# Minibinder variants against a Haliotis receptor-related protein

The target is low-density lipoprotein receptor-related protein 3-like isoform X1, from Haliotis.

Target sequence: MSVYTLMFLFLNMSTWGISDAKTPETFSMETNCDQTLSFSDSMILTGSNLSSSCNMGVATDGDALGLLINIASFNLPPECNTTLEIVHPHGPRISGKLCGTRLSTKVFNASVPAIKLQYHSDTPDTDATFNIILTSLKRGPIGSCFDDAFRCSNNFCIANTLVCNGVDECADNSDETRGCDISQSARLSSMPVFTAVVTLLAFMSSSFGGHP

Starting binder: EIEKIIEKFKKKKEFSYEELEKYADIFKKAKKENGKMSKEAEKVFYEVLRQIFDYKYEEGLKKQ

Here is the predicted structure of the unmutated complex.
Amino acid sequence: MSVYTLMFLFLNMSTWGISDAKTPETFSMETNCDQTLSFSDSMILTGSNLSSSCNMGVATDGDALGLLINIASFNLPPECNTTLEIVHPHGPRISGKLCGTRLSTKVFNASVPAIKLQYHSDTPDTDATFNIILTSLKRGPIGSCFDDAFRCSNNFCIANTLVCNGVDECADNSDETRGCDISQSARLSSMPVFTAVVTLLAFMSSSFGGHP
Amino acid sequence: EIEKIIEKFKKKKEFSYEELEKYADIFKKAKKENGKMSKEAEKVFYEVLRQIFDYKYEEGLKKQ
């Protein structure tokens, strides 16, 4: 067995530790004006190059208990002539009008499986951008989640497939830290060094095993 | 069955968690079988979900 064959197997083992996590699909608000998007588990909604008005809806499956809205980034002009608002489908405000570059509140929830987003700008040529993570909240027993769901540290229940996917669906980062550090730490920090040493020692033992 | 639940929501303001979960399952089954619900039924279904949300999460709809 050549050194290149061992290195090839070692490199493949390092990359083979693929997570089962699913990355949410990304949608652009600017191409979905006057539409209602449907999603399962989670989605990412981005905004850029928006015209002066864009309204859209998002809905998750009717089995969801609600929605968790995590504004991952937000950059609108500071004069509040450009706003984004998250609204309950039957009228009550969820976020109020959001503007500027710093939000006092970045995380919202809704006890319904659908919401509306309303963007308005007095000027059509703005540098408005945002990135919003939308997560379906699952039903479950009081104080816990069913076996098919992950319990965030804030007690929300989200789909297990979202855990360790690089996206903060829990809005408290617990889906990206709890249980991820052990798996990723074992794969990255100890496996390459330890495996190389063990492989080398095994190779040396094979060479000497024929010694009388 | 949905109509009975709607009438209960007109007369009673508080329900146990187990009653609410039973109602949610009934609404979900009816929607799956019939494909649609009246607007009145949909409003009651969302209120059932909202009350379950309160029981489960506490912080989501803390009343004023």
């Amino acid at each position: 067995m050549s050194v290149y064959t061992l290195m090839f197997l070692f490199l493949n083992m390092s990359t083979w530790g693929i997570s089962d996590a699913k990355t949410p699909e990304t949608f652009s608000m600017e191409t979905n004006c006057d539409q209602t998007l449907s999603f399962s588990d989670s989605m990412i909604l981005t905004g850029s190059n928006l015209s002066s008005s864009c309204n859209m809806g998002v809905a998750t499956d009717g089995d969801a208990l609600g929605l968790l809205i995590n504004i991952a980034s937000f950059n609108l002009p500071p004069e509040c002539n450009t706003t984004l608002e998250i609204v309950h489908p039957h009228g009550p405000r969820i976020s109020g009008k959001l503007c500027g570059t710093r939000l006092s509140t970045k995380v919202f929830n809704a006890s319904v499986p659908a919401i509306k987003l309303q963007y308005h700008s007095d000027t059509p040529d703005t540098d408005a951008t945002f990135n919003i993570i939308l997560t379906s909240l699952k039903r479950g027993p009081i104080g816990s989640c069913f076996d098919d769901a992950f319990r965030c540290s804030n007690n929300f229940c989200i789909a297990n497939t979202l855990v360790c996917n690089g996206v903060d669906e829990c809005a408290d980062n617990s889906d990206e830290t709890r249980g991820c550090d052990i798996s990723q730490s074992a794969r990255l920090s100890s496996m390459p060094v330890f495996t190389a040493v063990v492989t080398l020692l095994a190779f040396m033992s094979s060479s000497f095993g024929g010694h009388p | 069955e949905i109509e009975k639940i709607i009438e209960k929501f007109k007369k009673k303001k508080e329900f146990s968690y187990e009653e609410l979960e039973k109602y949610a399952d009934i609404f979900k089954k009816a929607k799956k079988e019939n494909g649609k619900m009246s607007k009145e039924a949909e409003k009651v279904f969302y209120e059932v979900l909202r009350q379950i949300f309160d029981y489960k999460y506490e912080e989501g709809l803390k009343k004023q």

All structures and binding effects described here are computed, not measured in a laboratory.

## Round 1: Y46→W

The binder's Y46, on helix 3, rests against target H90, V112 and P113. What tryptophan does to predicted binding, relative to the starting design, is essentially nothing, so the start remains our reference. The larger ring keeps those contacts and reaches target P89 and A114, but tyrosine apparently covers enough of this patch already.

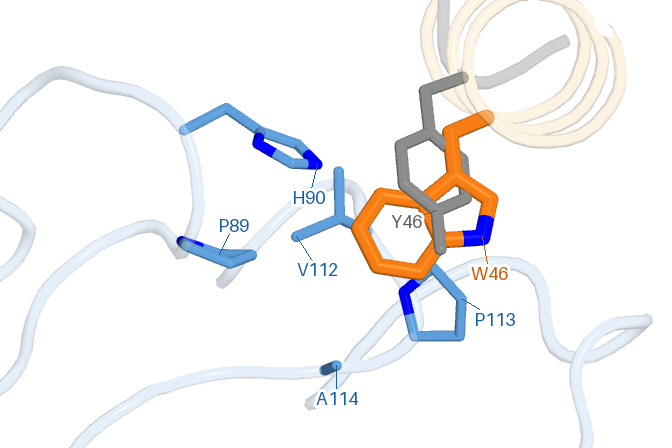
Y46→W, with the old side chain gray, the new one orange, and target P89, H90, V112, P113 and A114 blue. In every panel, a dashed line is a polar contact in that particular model; only those that persist from model to model count as bonds in the text.

## Round 2: F45→Y

Next door on helix 3, F45 only grazes target G62. Tyrosine is predicted to benefit binding, and this variant becomes the reference. Y45 makes the same glancing contact, so the contacts do not explain why a hydroxyl helps.

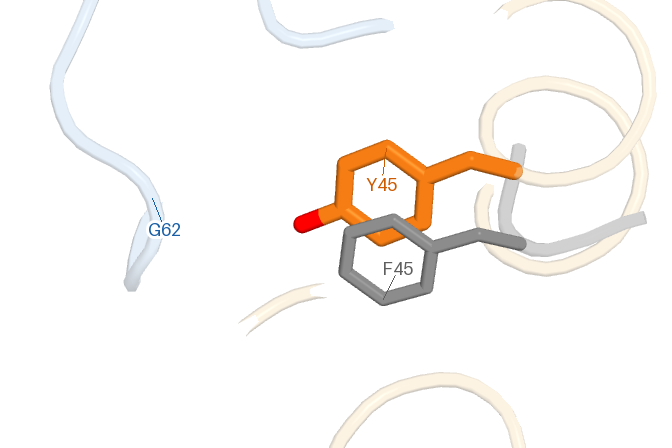
F45→Y beside target G62.

## Round 3: Q64→Y

Q64, in the binder's terminal loop, just brushes target N155. Computed affinity with tyrosine shows no real departure from the reference, which we keep. The ring finds no lasting partner, perhaps because the chain end is mobile.

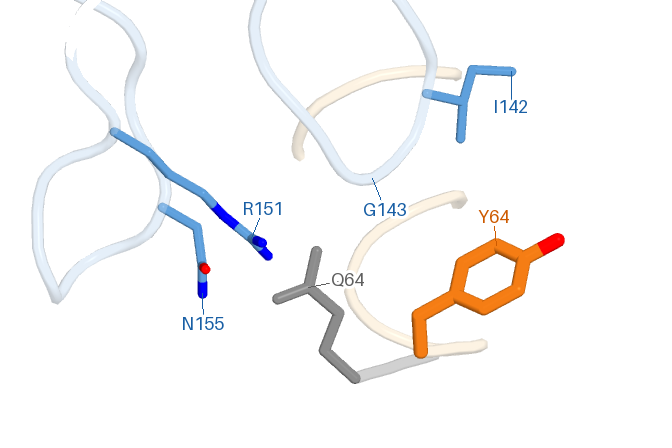
Q64→Y with target I142, G143, R151 and N155.

## Round 4: A24→E

A24, on helix 2, lies just within reach of target R139. Glutamate reduces predicted binding and is not kept. It forms a salt bridge with R139, but the binder's E21 and D25 lose theirs, its K28 ends up near that like-charged arginine, and its L49 leaves target L65. The new bridge seems to displace a better arrangement.

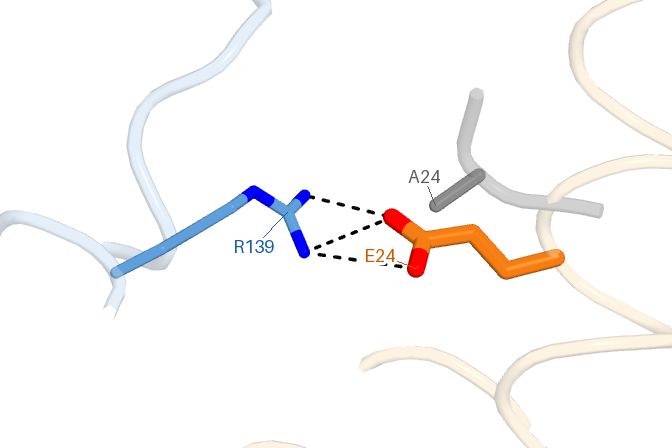
A24→E beside target R139.

## Round 5: E21→K

E21, also on helix 2, makes a salt bridge with target R139. Lysine is expected to be highly detrimental to binding, so the reference stands. No reliable bound arrangement emerges for this variant. The likely cause is that reversing the charge turns attraction to the arginine into repulsion.

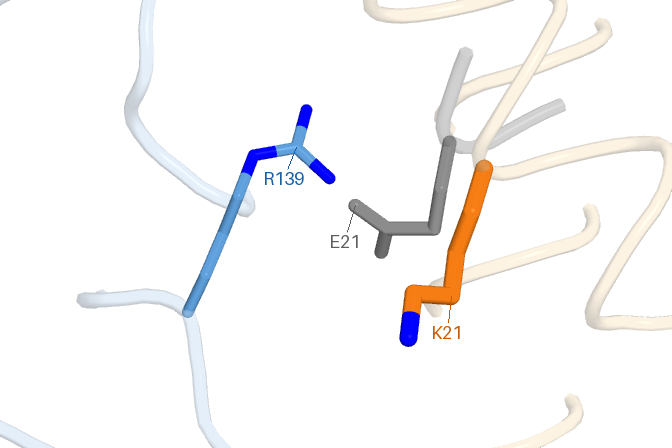
E21→K with target R139.

## Round 6: Y57→N

On helix 3, Y57 lies against target L65 and F156 and hydrogen-bonds to the target backbone at K138 and C157. With asparagine, modelled affinity declines from the reference, and tyrosine stays.

N57 holds no steady contact. Elsewhere, binder F53 and E59 pick up target F156 and I142 respectively, while binder K56 loses target G140 and binder K63 approaches the target's positive R151. Asparagine is probably too short and polar to replace the ring.

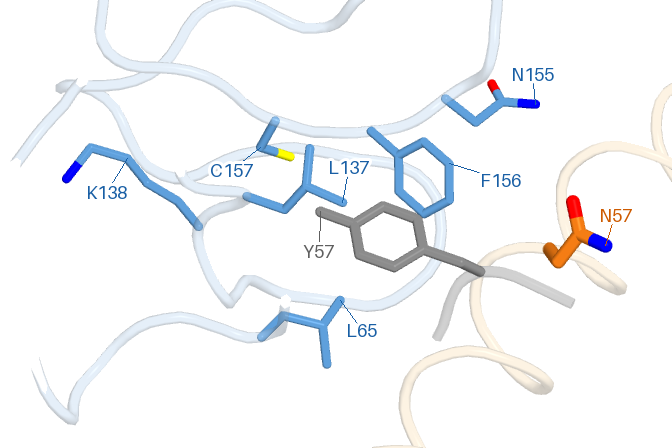
Y57→N with target L65, K138, F156 and C157.

## Round 7: F53→D

F53, a turn earlier on helix 3, sits against target L65, S111 and L137. Aspartate sharply reduces predicted binding relative to the reference and is dropped. The binder can no longer be placed with confidence, presumably because burying a carboxylate against leucines strips away its water with little compensation.

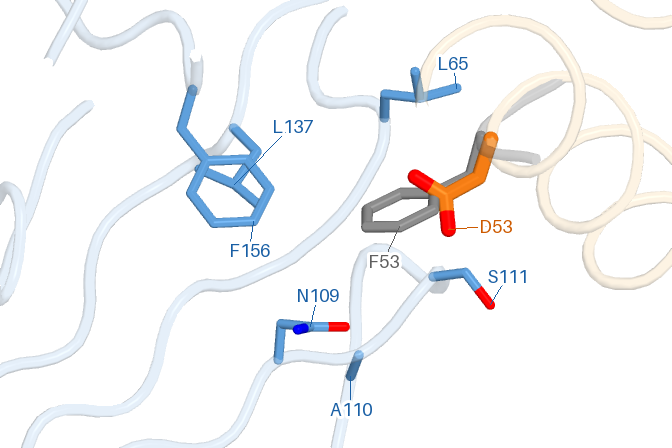
F53→D, laid onto the earlier design's pose, with target L65, N109, S111, L137 and F156.

## Round 8: Q64→E

Back at the binder's tail, Q64 has only its faint contact with target N155. Glutamate is predicted to be neutral for binding, leaving the reference unchanged. Like tyrosine, it engages nothing consistently, which suggests that this position contributes little.

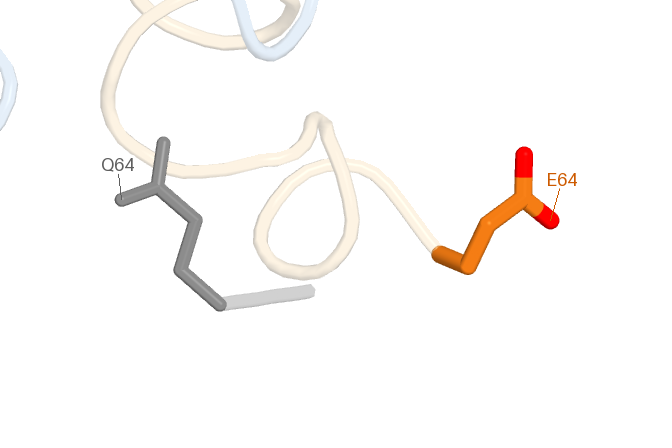
Q64→E, with the old binder laid onto the new pose and no target residue near enough to draw.

## Round 9: K43→Q

K43, on helix 3, leans on target H90. Computed affinity with glutamine is about level with the reference, so lysine stays. Q43 leans on the same histidine, and the contact appears not to need a positive charge.

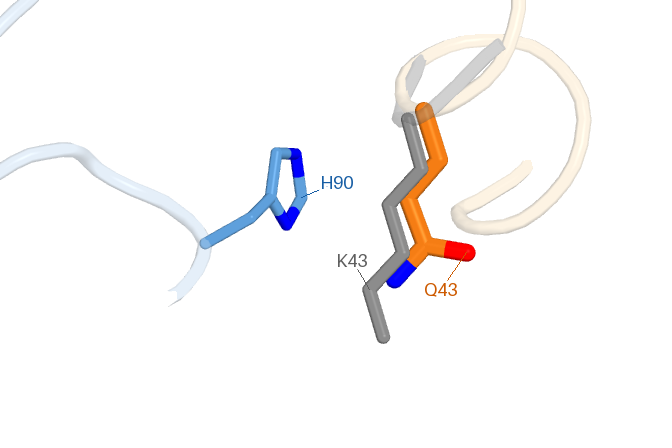
K43→Q beside target H90.

## Round 10: A24→S

This mutation adds a hydroxyl to binder A24, which scarcely meets target R139. Predicted binding falls far below the reference, and alanine is retained. The variant has no convincing bound pose, and so slight an original contact cannot explain that. Since glutamate also fares poorly, helix 2 may depend on a small, nonpolar, helix-favoring residue here.

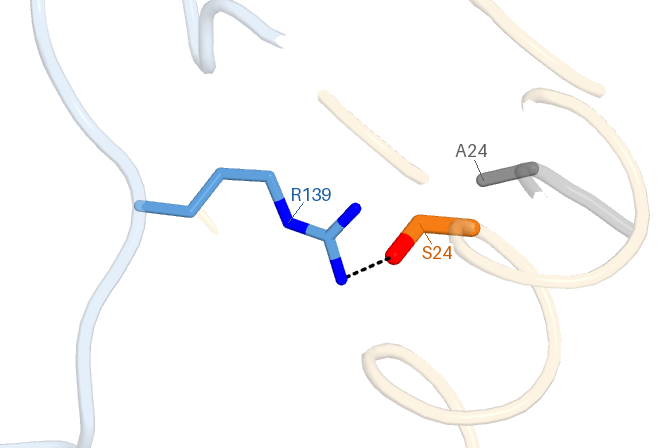
A24→S with target R139.

## Round 11: I52→D

I52, on helix 3, makes a hydrophobic contact with target L65. Aspartate is expected to be severely detrimental relative to the reference and is not carried forward. The complex cannot be modelled confidently. As at binder position 53, a charge probably suits the surface around this leucine badly.

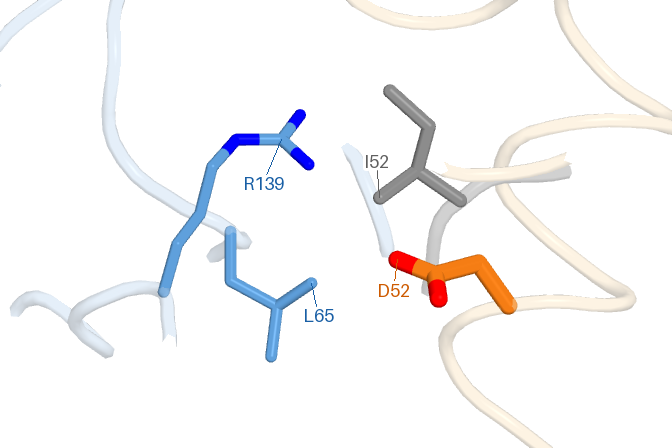
I52→D with target L65 and R139.

## Round 12: Y17→F

In the reference, Y17 on helix 2 rests on target I142. Modelled affinity improves with phenylalanine, so F17 joins Y45 in a new reference. The ring still meets I142. A less polar side chain may suit that isoleucine better, though the unchanged contact does not establish this.

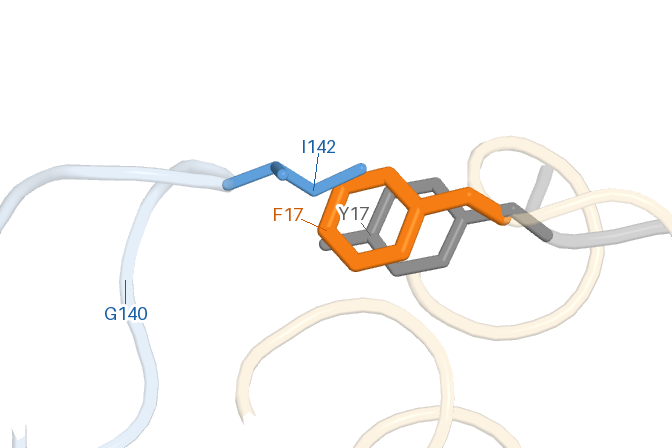
Y17→F with target G140 and I142.

## Round 13: K43→R

Binder K43 still lies against target H90. Arginine does essentially nothing to predicted binding, and the reference holds. R43 keeps the histidine contact, while binder F53 loses target L137. With lysine, glutamine and arginine performing alike, a long polar side chain seems sufficient.

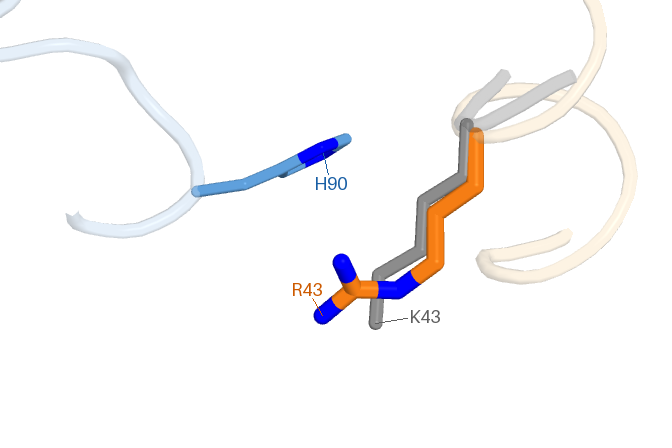
K43→R beside target H90.

## Round 14: E21→I

Binder E21 holds target R139 through both a salt bridge and a backbone hydrogen bond. Isoleucine is predicted to be detrimental relative to the reference, so glutamate stays. I21 makes no persistent contact with the target. This fits an electrostatic reading, in which removing the negative charge costs something and reversing it costs more.

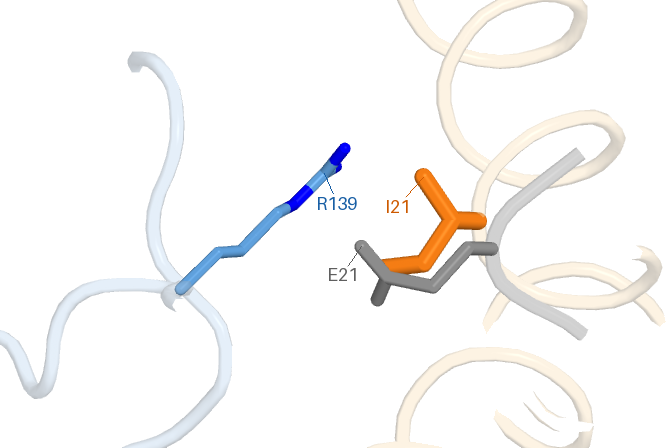
E21→I with target R139.

## Round 15: F53→L

Binder F53 now contacts target L65, N109, S111 and L137. With leucine, computed affinity shows a large improvement, and this variant becomes the reference.

L53 keeps target L65, N109 and S111 and trades L137 for F156. Binder F17 gains target P141, and backbone hydrogen bonds now link binder Y46 to target S111 and binder K56 to target N155. Meanwhile, binder E42 and K43 release target H90, and Y46 releases target P89. Unlike aspartate, leucine preserves the hydrophobic character, and its smaller bulk may let helix 3 settle more favorably.

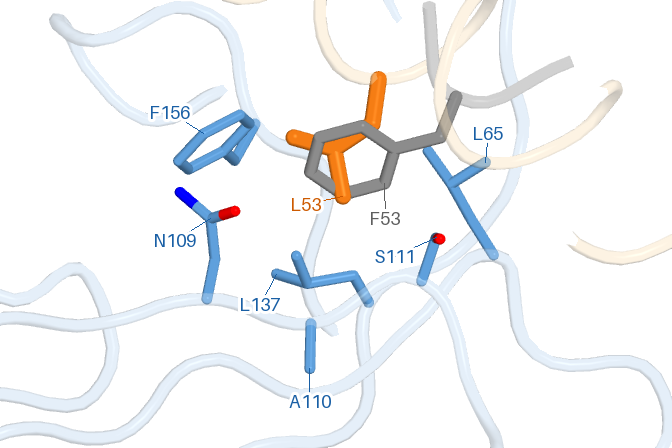
F53→L with target L65, N109, S111, L137 and F156.

## What this target wants from a binder

The best design carries Y17→F, F45→Y and F53→L. Its interface is confidently modelled, and it is predicted to bind far better than the start.

Final binder: EIEKIIEKFKKKKEFSFEELEKYADIFKKAKKENGKMSKEAEKVYYEVLRQILDYKYEEGLKKQ

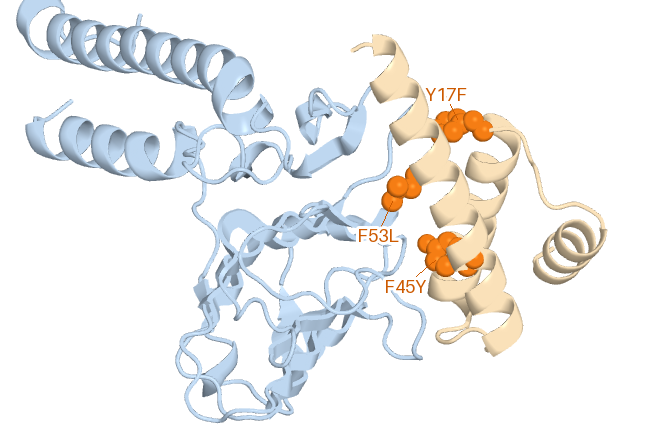
The final complex, with the target pale blue, the binder pale orange and the side chains that differ from the start as orange spheres.

The predictions favor a hydrophobic face on binder helix 3 over target L65 and F156, built from L49, I52, L53 and Y57. Leucine is preferred to phenylalanine at 53, and tyrosine to asparagine at 57. On the same helix, Y46 covers target V112 and P113, while K56 hydrogen-bonds to the target backbone at P141, I142, S144 and N155. Tyrosine is favored at binder position 45, for reasons that remain unclear.

On helix 2, the predictions favor phenylalanine at 17 against target P141 and I142, alanine at 24, and glutamate at 21, which joins binder D25 in pairing with target R139. The mutations tried at binder positions 43 and 64 make little difference. The changes to avoid, by these predictions, are aspartate at 52 or 53, a short polar residue at 57, glutamate or serine at 24, and removing or, above all, reversing the charge at 21.